# Fitting a minibinder to an oyster TRIM3-like protein

A surface that mixes oily and polar chemistry is awkward to bind. This one offers aromatic rings, small side chains along strands, backbone groups and an acidic loop. A binder has to cover the nonpolar parts without leaving the polar ones short of partners.

The target is tripartite motif-containing protein 3-like from oysters (Ostreidae), possibly a single domain of it: MVAMSGFFRSKVAMYNKTGKEIQNLERDNKGQRLYSGYPHYITENINGDICVSDYGKQAVIVVNKSGQHRFSYTGQESKILPYGICTDILGHILVCETSSQTVHLLDQDGQFLSLLVTSQKGKGNPLCVCVDDDNNLHVGYSGTNTVNVYKYLQ

The starting binder has 66 residues and three helices: NPDFDFAAHKATEILFDLALSLAKKPDKLDEKTGRALLKMAKQLGPFVEEEMKELLKEFGLDISSS

Backbone model:
Amino acid sequence: MVAMSGFFRSKVAMYNKTGKEIQNLERDNKGQRLYSGYPHYITENINGDICVSDYGKQAVIVVNKSGQHRFSYTGQESKILPYGICTDILGHILVCETSSQTVHLLDQDGQFLSLLVTSQKGKGNPLCVCVDDDNNLHVGYSGTNTVNVYKYLQ
Amino acid sequence: NPDFDFAAHKATEILFDLALSLAKKPDKLDEKTGRALLKMAKQLGPFVEEEMKELLKEFGLDISSS
């Protein structure tokens, strides 16, 4: 934990110190991206799985605590553009999806259950998500720069 | 893994940018929202959680974490 804090501080300082160089490392000398440049989000599910939201790979990637791949979720009819991800005490996986501006609800085995927050289309992209201790869903949005609260379990 | 380290920095920047934007709007950074921001920061690591807690204190929200 202490080593992770020092590591993060070093990375932030290097980013700030070399902000121009970091921008150049994201692109080659022809302007093409060297890597996705989009964020990865990682969270742990109650069953010990590690869930990874990988925008560049257009997938939620789930491995068990031994590092063995369990499944990947790539969306229903079109590929997802995933951002923030979280889990709840029932083992659901909730992932922000920016192309549809919804949150996808999956069970712990990656089966799609429903789309959440569909009434919020036009409110910007969902970027961050968590479930509070009362099982309410909090979603942070770009554009409006808001955090909204939803009941999603019935 | 260098791709993971860069992605963690980006996710952290997005979260703190959201928090700062909320702090500039009247009544958008309340205690419930602050708790949600802390929980999101905790997913990124205990250092990120502590930095978010300090930021919220600067805007008048003293939210304990455990």
């Amino acid at each position: 934990m202490v080593a992770m804090s020092g590591f993060f501080r070093s990375k932030v300082a290097m980013y700030n110190k070399t902000g121009k160089e970091i921008q150049n490392l994201e692109r080659d000398n022809k302007g093409q991206r060297l890597y996705s440049g989009y964020p990865h989000y990682i969270t742990e599910n109650i069953n010990g799985d590690i869930c990874v939201s990988d925008y560049g790979k257009q997938a939620v990637i789930v491995v068990n605590k031994s590092g063995q791949h369990r499944f990947s979720y790539t969306g229903q009819e079109s590929k997802i553009l995933p951002y923030g991800i979280c889990t709840d005490i029932l083992g659901h996986i909730l992932v922000c999806e920016t192309s549809s501006q919804t949150v996808h609800l999956l069970d712990q085995d990656g089966q799609f259950l429903s789309l959440l927050v569909t009434s919020q289309k036009g409110k910007g992209n969902p970027l961050c998500v968590c479930v509070d201790d009362d099982n309410n869903l909090h979603v942070g949005y770009s554009g409006t720069n808001t955090v909204n609260v939803y009941k999603y379990l019935q | 893994n260098p791709d993971f380290d860069f992605a963690a920095h980006k996710a952290t920047e997005i979260l703190f940018d959201l928090a700062l934007s909320l702090a500039k709007k009247p009544d958008k950074l309340d205690e419930k929202t602050g708790r949600a921001l802390l929980k999101m920061a905790k997913q990124l690591g205990p250092f990120v959680e502590e930095e978010m807690k300090e930021l919220l204190k600067e805007f008048g929200l003293d939210i304990s974490s455990s």

All structures and binding effects here are computed, and none has been tested experimentally. Each variant makes replacements in the binder and is compared with the working design, the best one so far.

## Leucine 18 to isoleucine

With leucine 18 changed to isoleucine, the predicted interaction is reinforced. Both side chains, on the first helix, rest against target Gly140 and Asn145, so isoleucine's different branching may simply fit better. The binder shifts, losing some packing while its Lys32 gains salt bridges to target Asp132 and Asp134. This becomes the working design.

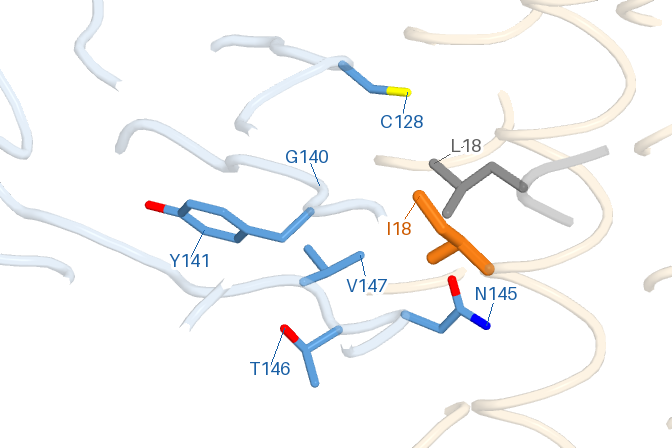
Leucine 18 to isoleucine near target Gly140 and Asn145, with the old side chain gray, the new one orange and target residues blue. Only one of the repeated predictions is pictured each time, with dashes for its possible hydrogen bonds; a bond that most other predictions lack is treated as absent in the text.

## Phenylalanine 6 to proline, serine 21 to aspartate

Given phenylalanine 6 to proline and serine 21 to aspartate, the model expects essentially unaltered binding. Position 6 has no lasting contact either way, and aspartate hydrogen bonds to target Asn145 as serine does, which may explain the tie. The working design stays.

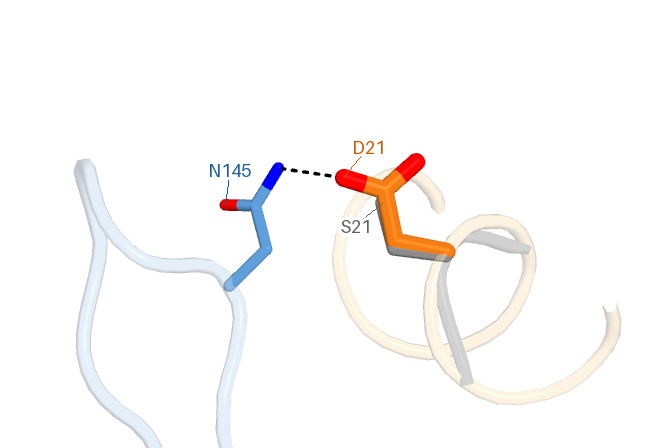
Serine 21 to aspartate beside target Asn145, with the old binder overlaid on the new pose.

## Glutamine 43 to glutamate, leucine 44 to isoleucine

Once glutamine 43 becomes glutamate and leucine 44 isoleucine, binding is expected to fall sharply. Both second-helix residues originally lie against target Tyr41, and Gln43 hydrogen bonds to the backbone of target Ile42, Ile85 and Val129. Afterward, the pair keeps only a new hydrogen bond from Glu43 to target Thr43, and binder Lys39 loses its salt bridge. Glutamate lacks glutamine's side-chain donor, a plausible cause, though either replacement could contribute. Both are dropped.

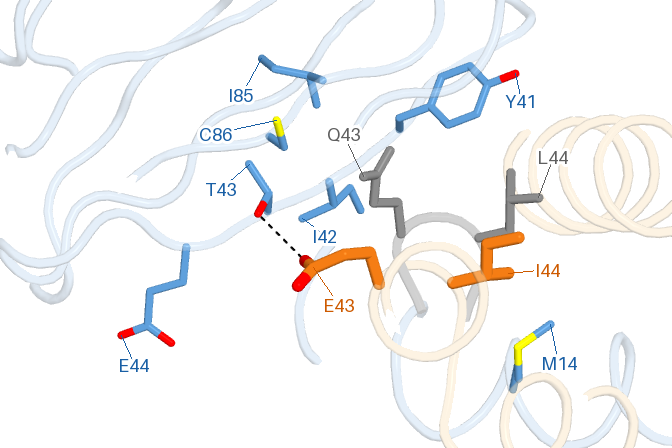
Glutamine 43 to glutamate and leucine 44 to isoleucine near target Tyr41, Ile42, Thr43 and Ile85.

## Aspartate 5 to tyrosine, isoleucine 14 to tryptophan

Introduced together, aspartate 5 to tyrosine and isoleucine 14 to tryptophan impair predicted binding. Asp5 only grazes target Phe7, whereas tyrosine covers Ser5, Phe7 and Phe8. Tryptophan keeps isoleucine's contact with target Leu127 but trades Ser142 for Tyr83. The larger rings may push the binder into a poorer position, and neither is kept.

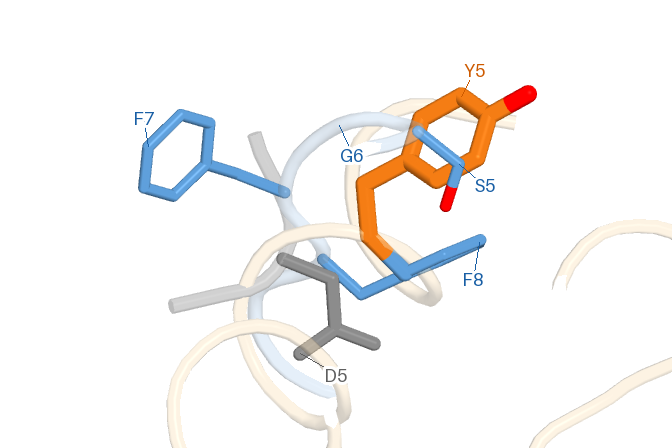
Aspartate 5 to tyrosine near target Ser5, Phe7 and Phe8, with the old binder overlaid on the new pose.

## Lysine 39 to glutamine, glutamate 51 to asparagine

The thing to know about lysine 39 to glutamine with glutamate 51 to asparagine is that the pair greatly weakens the modeled interaction. No reliable pose emerges. Lys39, on the second helix, normally lies on target Cys130 and forms a salt bridge with Asp133, while binder Glu51 has no regular partner. The lost positive charge is the likelier cause, and the pair is discarded.

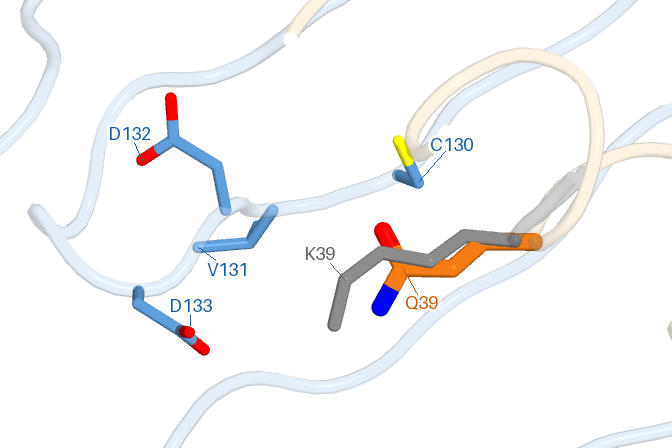
Lysine 39 to glutamine near target Cys130 and Asp133.

## Phenylalanine 16 to tryptophan, aspartate 17 to leucine

The variant with phenylalanine 16 to tryptophan and aspartate 17 to leucine shows much reduced predicted binding. The model cannot place it with confidence. Beforehand, Phe16 makes no persistent contact and Asp17 just brushes target Asn145, so the contacts leave this unexplained. The working design stands.

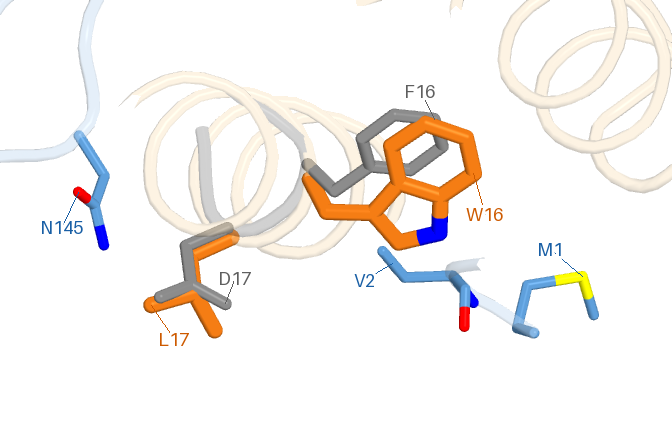
Phenylalanine 16 to tryptophan and aspartate 17 to leucine, overlaid on the earlier pose near target Met1, Val2 and Asn145.

## Alanine 8 to glutamine, glutamate 13 to glycine

Due to alanine 8 to glutamine and glutamate 13 to glycine, the computed interaction is strengthened. Glutamine reaches from the first helix to target His40, packing against it and hydrogen bonding to its backbone, which alanine's methyl group cannot do. Position 13 stays out of contact, and binder Ala11 and Ser21 lose interactions. Gln8 is the more visible contributor but is not tested alone. Both replacements carry forward.

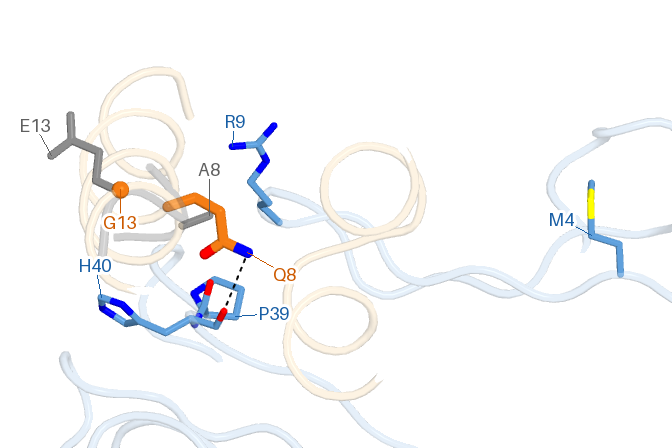
Alanine 8 to glutamine and glutamate 13 to glycine, with target Met4, Arg9, Pro39 and His40.

## Methionine 40 to tryptophan

Given methionine 40 to tryptophan, the model expects diminished binding. Tryptophan retains methionine's contacts with target Cys128, Val129, Cys130 and His138, and extends to Gly140 and Val147. However, the binder moves, breaking Gln8's backbone hydrogen bond and Leu15's contact with target Cys128. A rigid ring apparently costs more elsewhere than it gains locally, so flexible methionine stays.

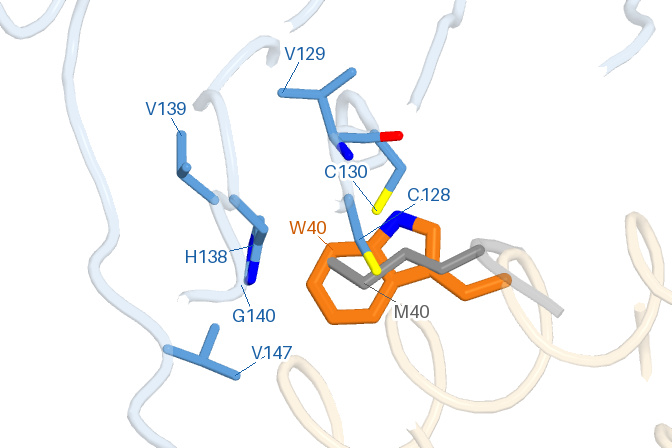
Methionine 40 to tryptophan near target Cys128, Val129, Cys130 and His138.

## Lysine 39 to phenylalanine

With lysine 39 changed to phenylalanine, binding is expected to drop far below that of the working design. The pose again becomes uncertain. A ring could cover target Cys130 but cannot pair with Asp133. Together with the glutamine variant, this suggests that the position needs its charge, and lysine remains.

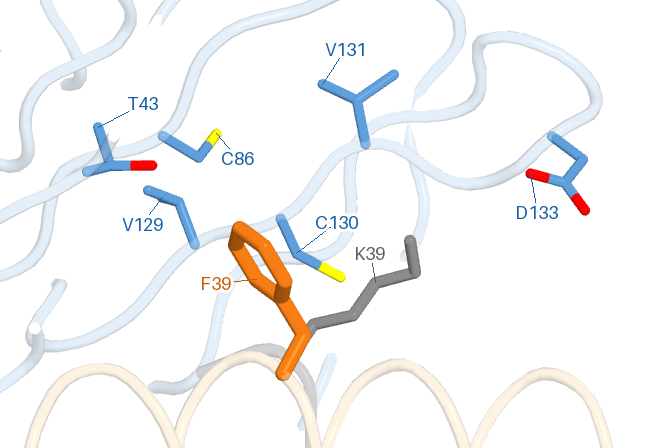
Lysine 39 to phenylalanine near target Cys130, Val131 and Asp133.

## Leucine 22 to glutamine

In this binder, leucine 22 to glutamine improves predicted binding. Glutamine keeps leucine's contact with target Val147, touches Thr146 and hydrogen bonds to the backbone of Asn145, as binder Ser21 now does too. This end of the first helix seems to suit a side chain that can both pack and bond. The variant becomes the working design.

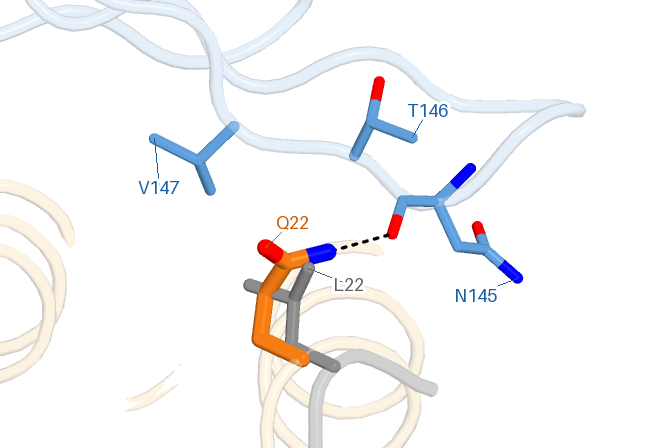
Leucine 22 to glutamine beside target Asn145, Thr146 and Val147.

## Histidine 9 to methionine

The point about histidine 9 to methionine is that it weakens the modeled interaction. Histidine has no stable contact, while methionine reaches target Lys11 and Tyr15 as the pose shifts. That added packing does not explain the decline. Histidine is retained.

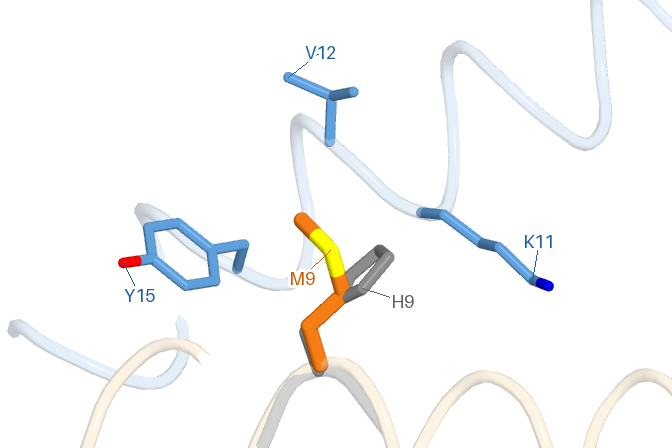
Histidine 9 to methionine near target Lys11 and Tyr15, with the old binder overlaid on the new pose.

## Aspartate 17 to asparagine

The aspartate 17 to asparagine variant shows reduced binding in the model. Both residues merely skim target Asn145. This replacement and the earlier leucine both remove a negative charge, which may matter, although the contacts do not show how. Aspartate stays.

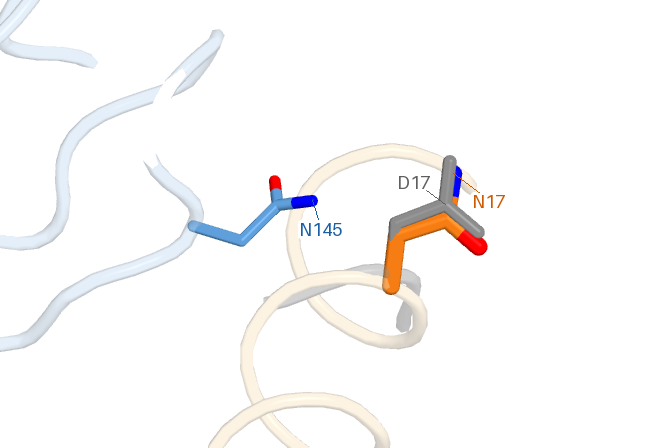
Aspartate 17 to asparagine beside target Asn145.

## Phenylalanine 47 to leucine, valine 48 to alanine

With phenylalanine 47 to leucine and valine 48 to alanine, the predicted interaction is undermined. Neither third-helix position touches the target consistently, before or after. Smaller side chains might loosen the binder's own packing, but that is conjecture. Neither is adopted.

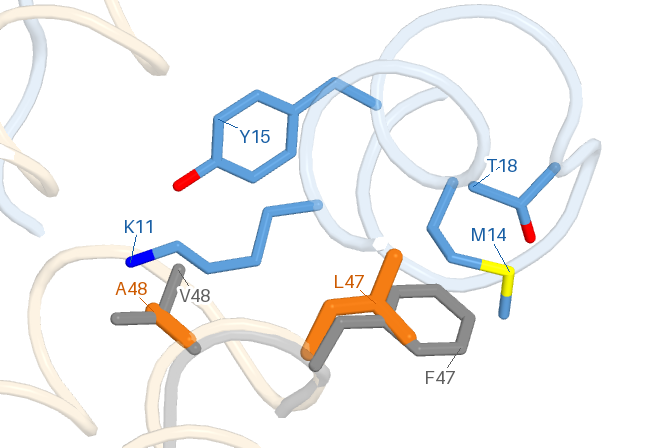
Phenylalanine 47 to leucine and valine 48 to alanine near target Met14, Tyr15 and Thr18, with the old binder overlaid on the new pose.

## Aspartate 3 to glutamate, glutamine 43 to leucine

Given aspartate 3 to glutamate and glutamine 43 to leucine, the model expects greatly diminished binding. It finds no dependable pose. Asp3 sits in a loop without a steady partner, whereas leucine cannot make Gln43's side-chain hydrogen bonds to the target backbone. Both variants at position 43 point toward the amide, though each includes another replacement. The pair is rejected.

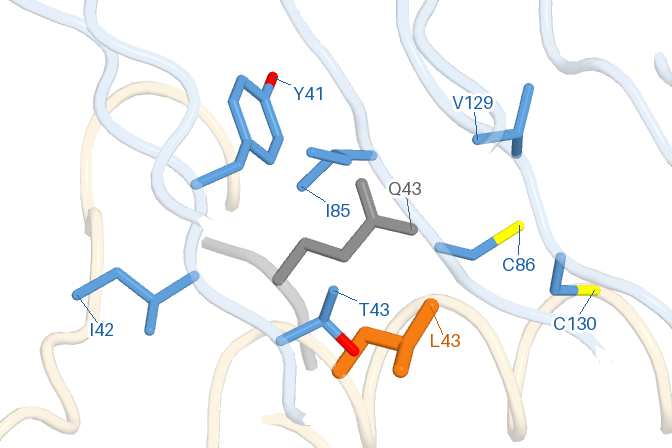
Glutamine 43 to leucine near target Tyr41, Ile42, Ile85 and Val129.

## Proline 2 to serine

Once proline 2 becomes serine, binding is expected to decrease steeply. Neither residue settles on the target, yet the binder shifts: Ala7 leaves target Tyr38, and Gln8 loses its hydrogen bond to the backbone of target His40. Proline's stiffness may help position the start of the chain, and it is kept.

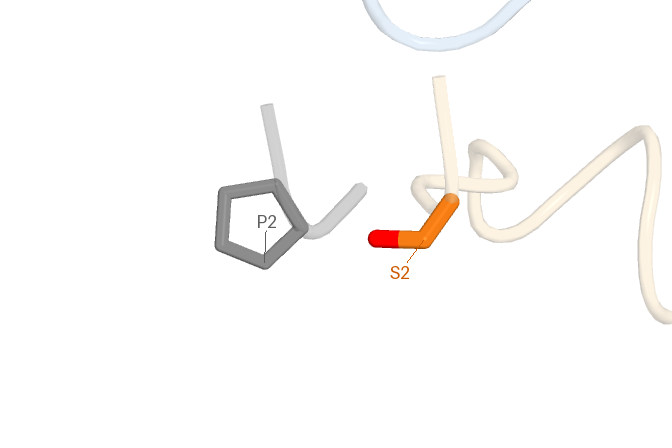
Proline 2 to serine, with the old binder overlaid on the new pose and no target residue close enough to draw.

## Phenylalanine 6 to proline, serine 66 to asparagine

Introduced together, phenylalanine 6 to proline and serine 66 to asparagine improve predicted binding. Neither position holds a target contact, so the effect looks indirect. Binder Asp5 now meets target Tyr38, Gln8 gains a hydrogen bond to target His40, and Phe47 reaches target Met14, while Lys39 loses a backbone hydrogen bond. Pro6 appeared earlier in a neutral pair, so it cannot take sole credit. Both join the working design.

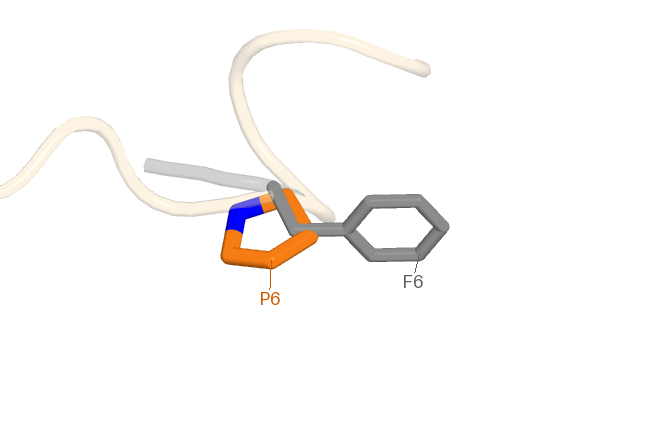
Phenylalanine 6 to proline, with the old binder overlaid on the new pose and no target residue close enough to draw.

## Isoleucine 18 to serine

The thing about isoleucine 18 to serine is that it severely weakens the computed interaction. Isoleucine covers target Gly140, Tyr141 and Asn145, while serine touches only Val147. The first helix moves, and its start leaves target Tyr38. Position 18 appears to need nonpolar bulk, with isoleucine's shape preferred over leucine's. Isoleucine stays.

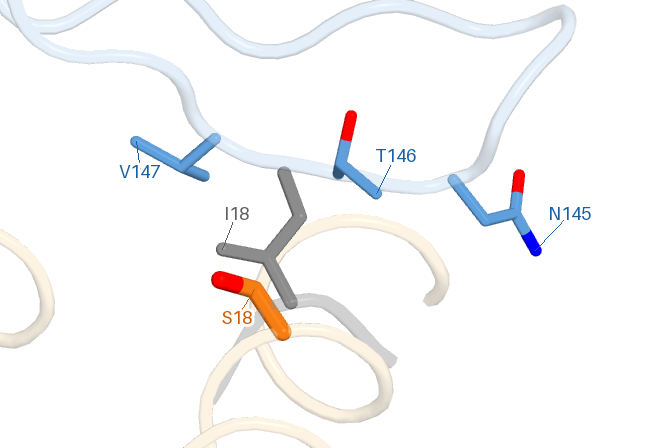
Isoleucine 18 to serine near target Asn145, Thr146 and Val147, with the old binder overlaid on the new pose.

## Threonine 12 to asparagine

The threonine 12 to asparagine variant shows about the same predicted binding. Threonine only grazes target Phe7 and Lys11, so probably little is lost when asparagine makes no lasting contact. The working design is unchanged.

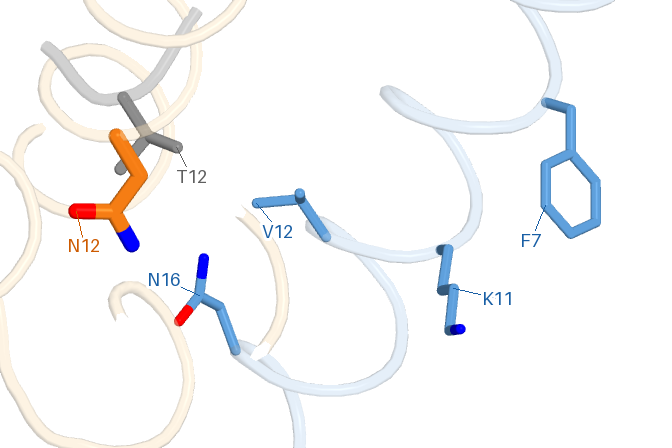
Threonine 12 to asparagine near target Phe7 and Lys11.

## The resulting design

The best design carries Pro6, Gln8, Gly13, Ile18, Gln22 and Asn66. It is predicted to bind far better than the starting binder, with a confidently modeled interface.

Its sequence is: NPDFDPAQHKATGILFDIALSQAKKPDKLDEKTGRALLKMAKQLGPFVEEEMKELLKEFGLDISSN

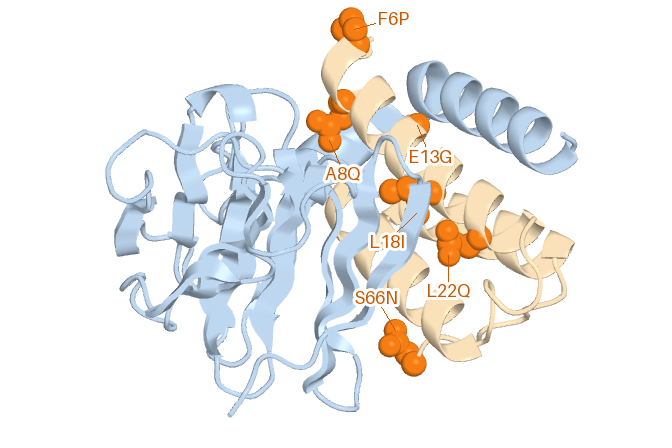
The final complex, with the target pale blue, the binder pale orange and side chains that differ from the start as orange spheres.

## What this target wants

On the binder's first helix, the predictions favor isoleucine at 18, against target Gly140 and Tyr141, flanked by amides that reach the target backbone: Gln8 at His40 and Gln22 at Asn145.

On the second helix, they favor a positive Lys39 facing target Asp133, a flexible Met40 over target Cys128 to Cys130, and Gln43 bonding to the target's strand backbone. Lys32 adds a salt bridge to target Asp134, and the third helix rests Phe47 on target Met14, Thr18 and Ile22.

The predictions argue against neutralizing Lys39, shrinking Ile18, replacing Gln43's amide, or adding bulk just to touch more surface. They also favor keeping binder Pro2 and Asp17, even though these make little or no direct contact.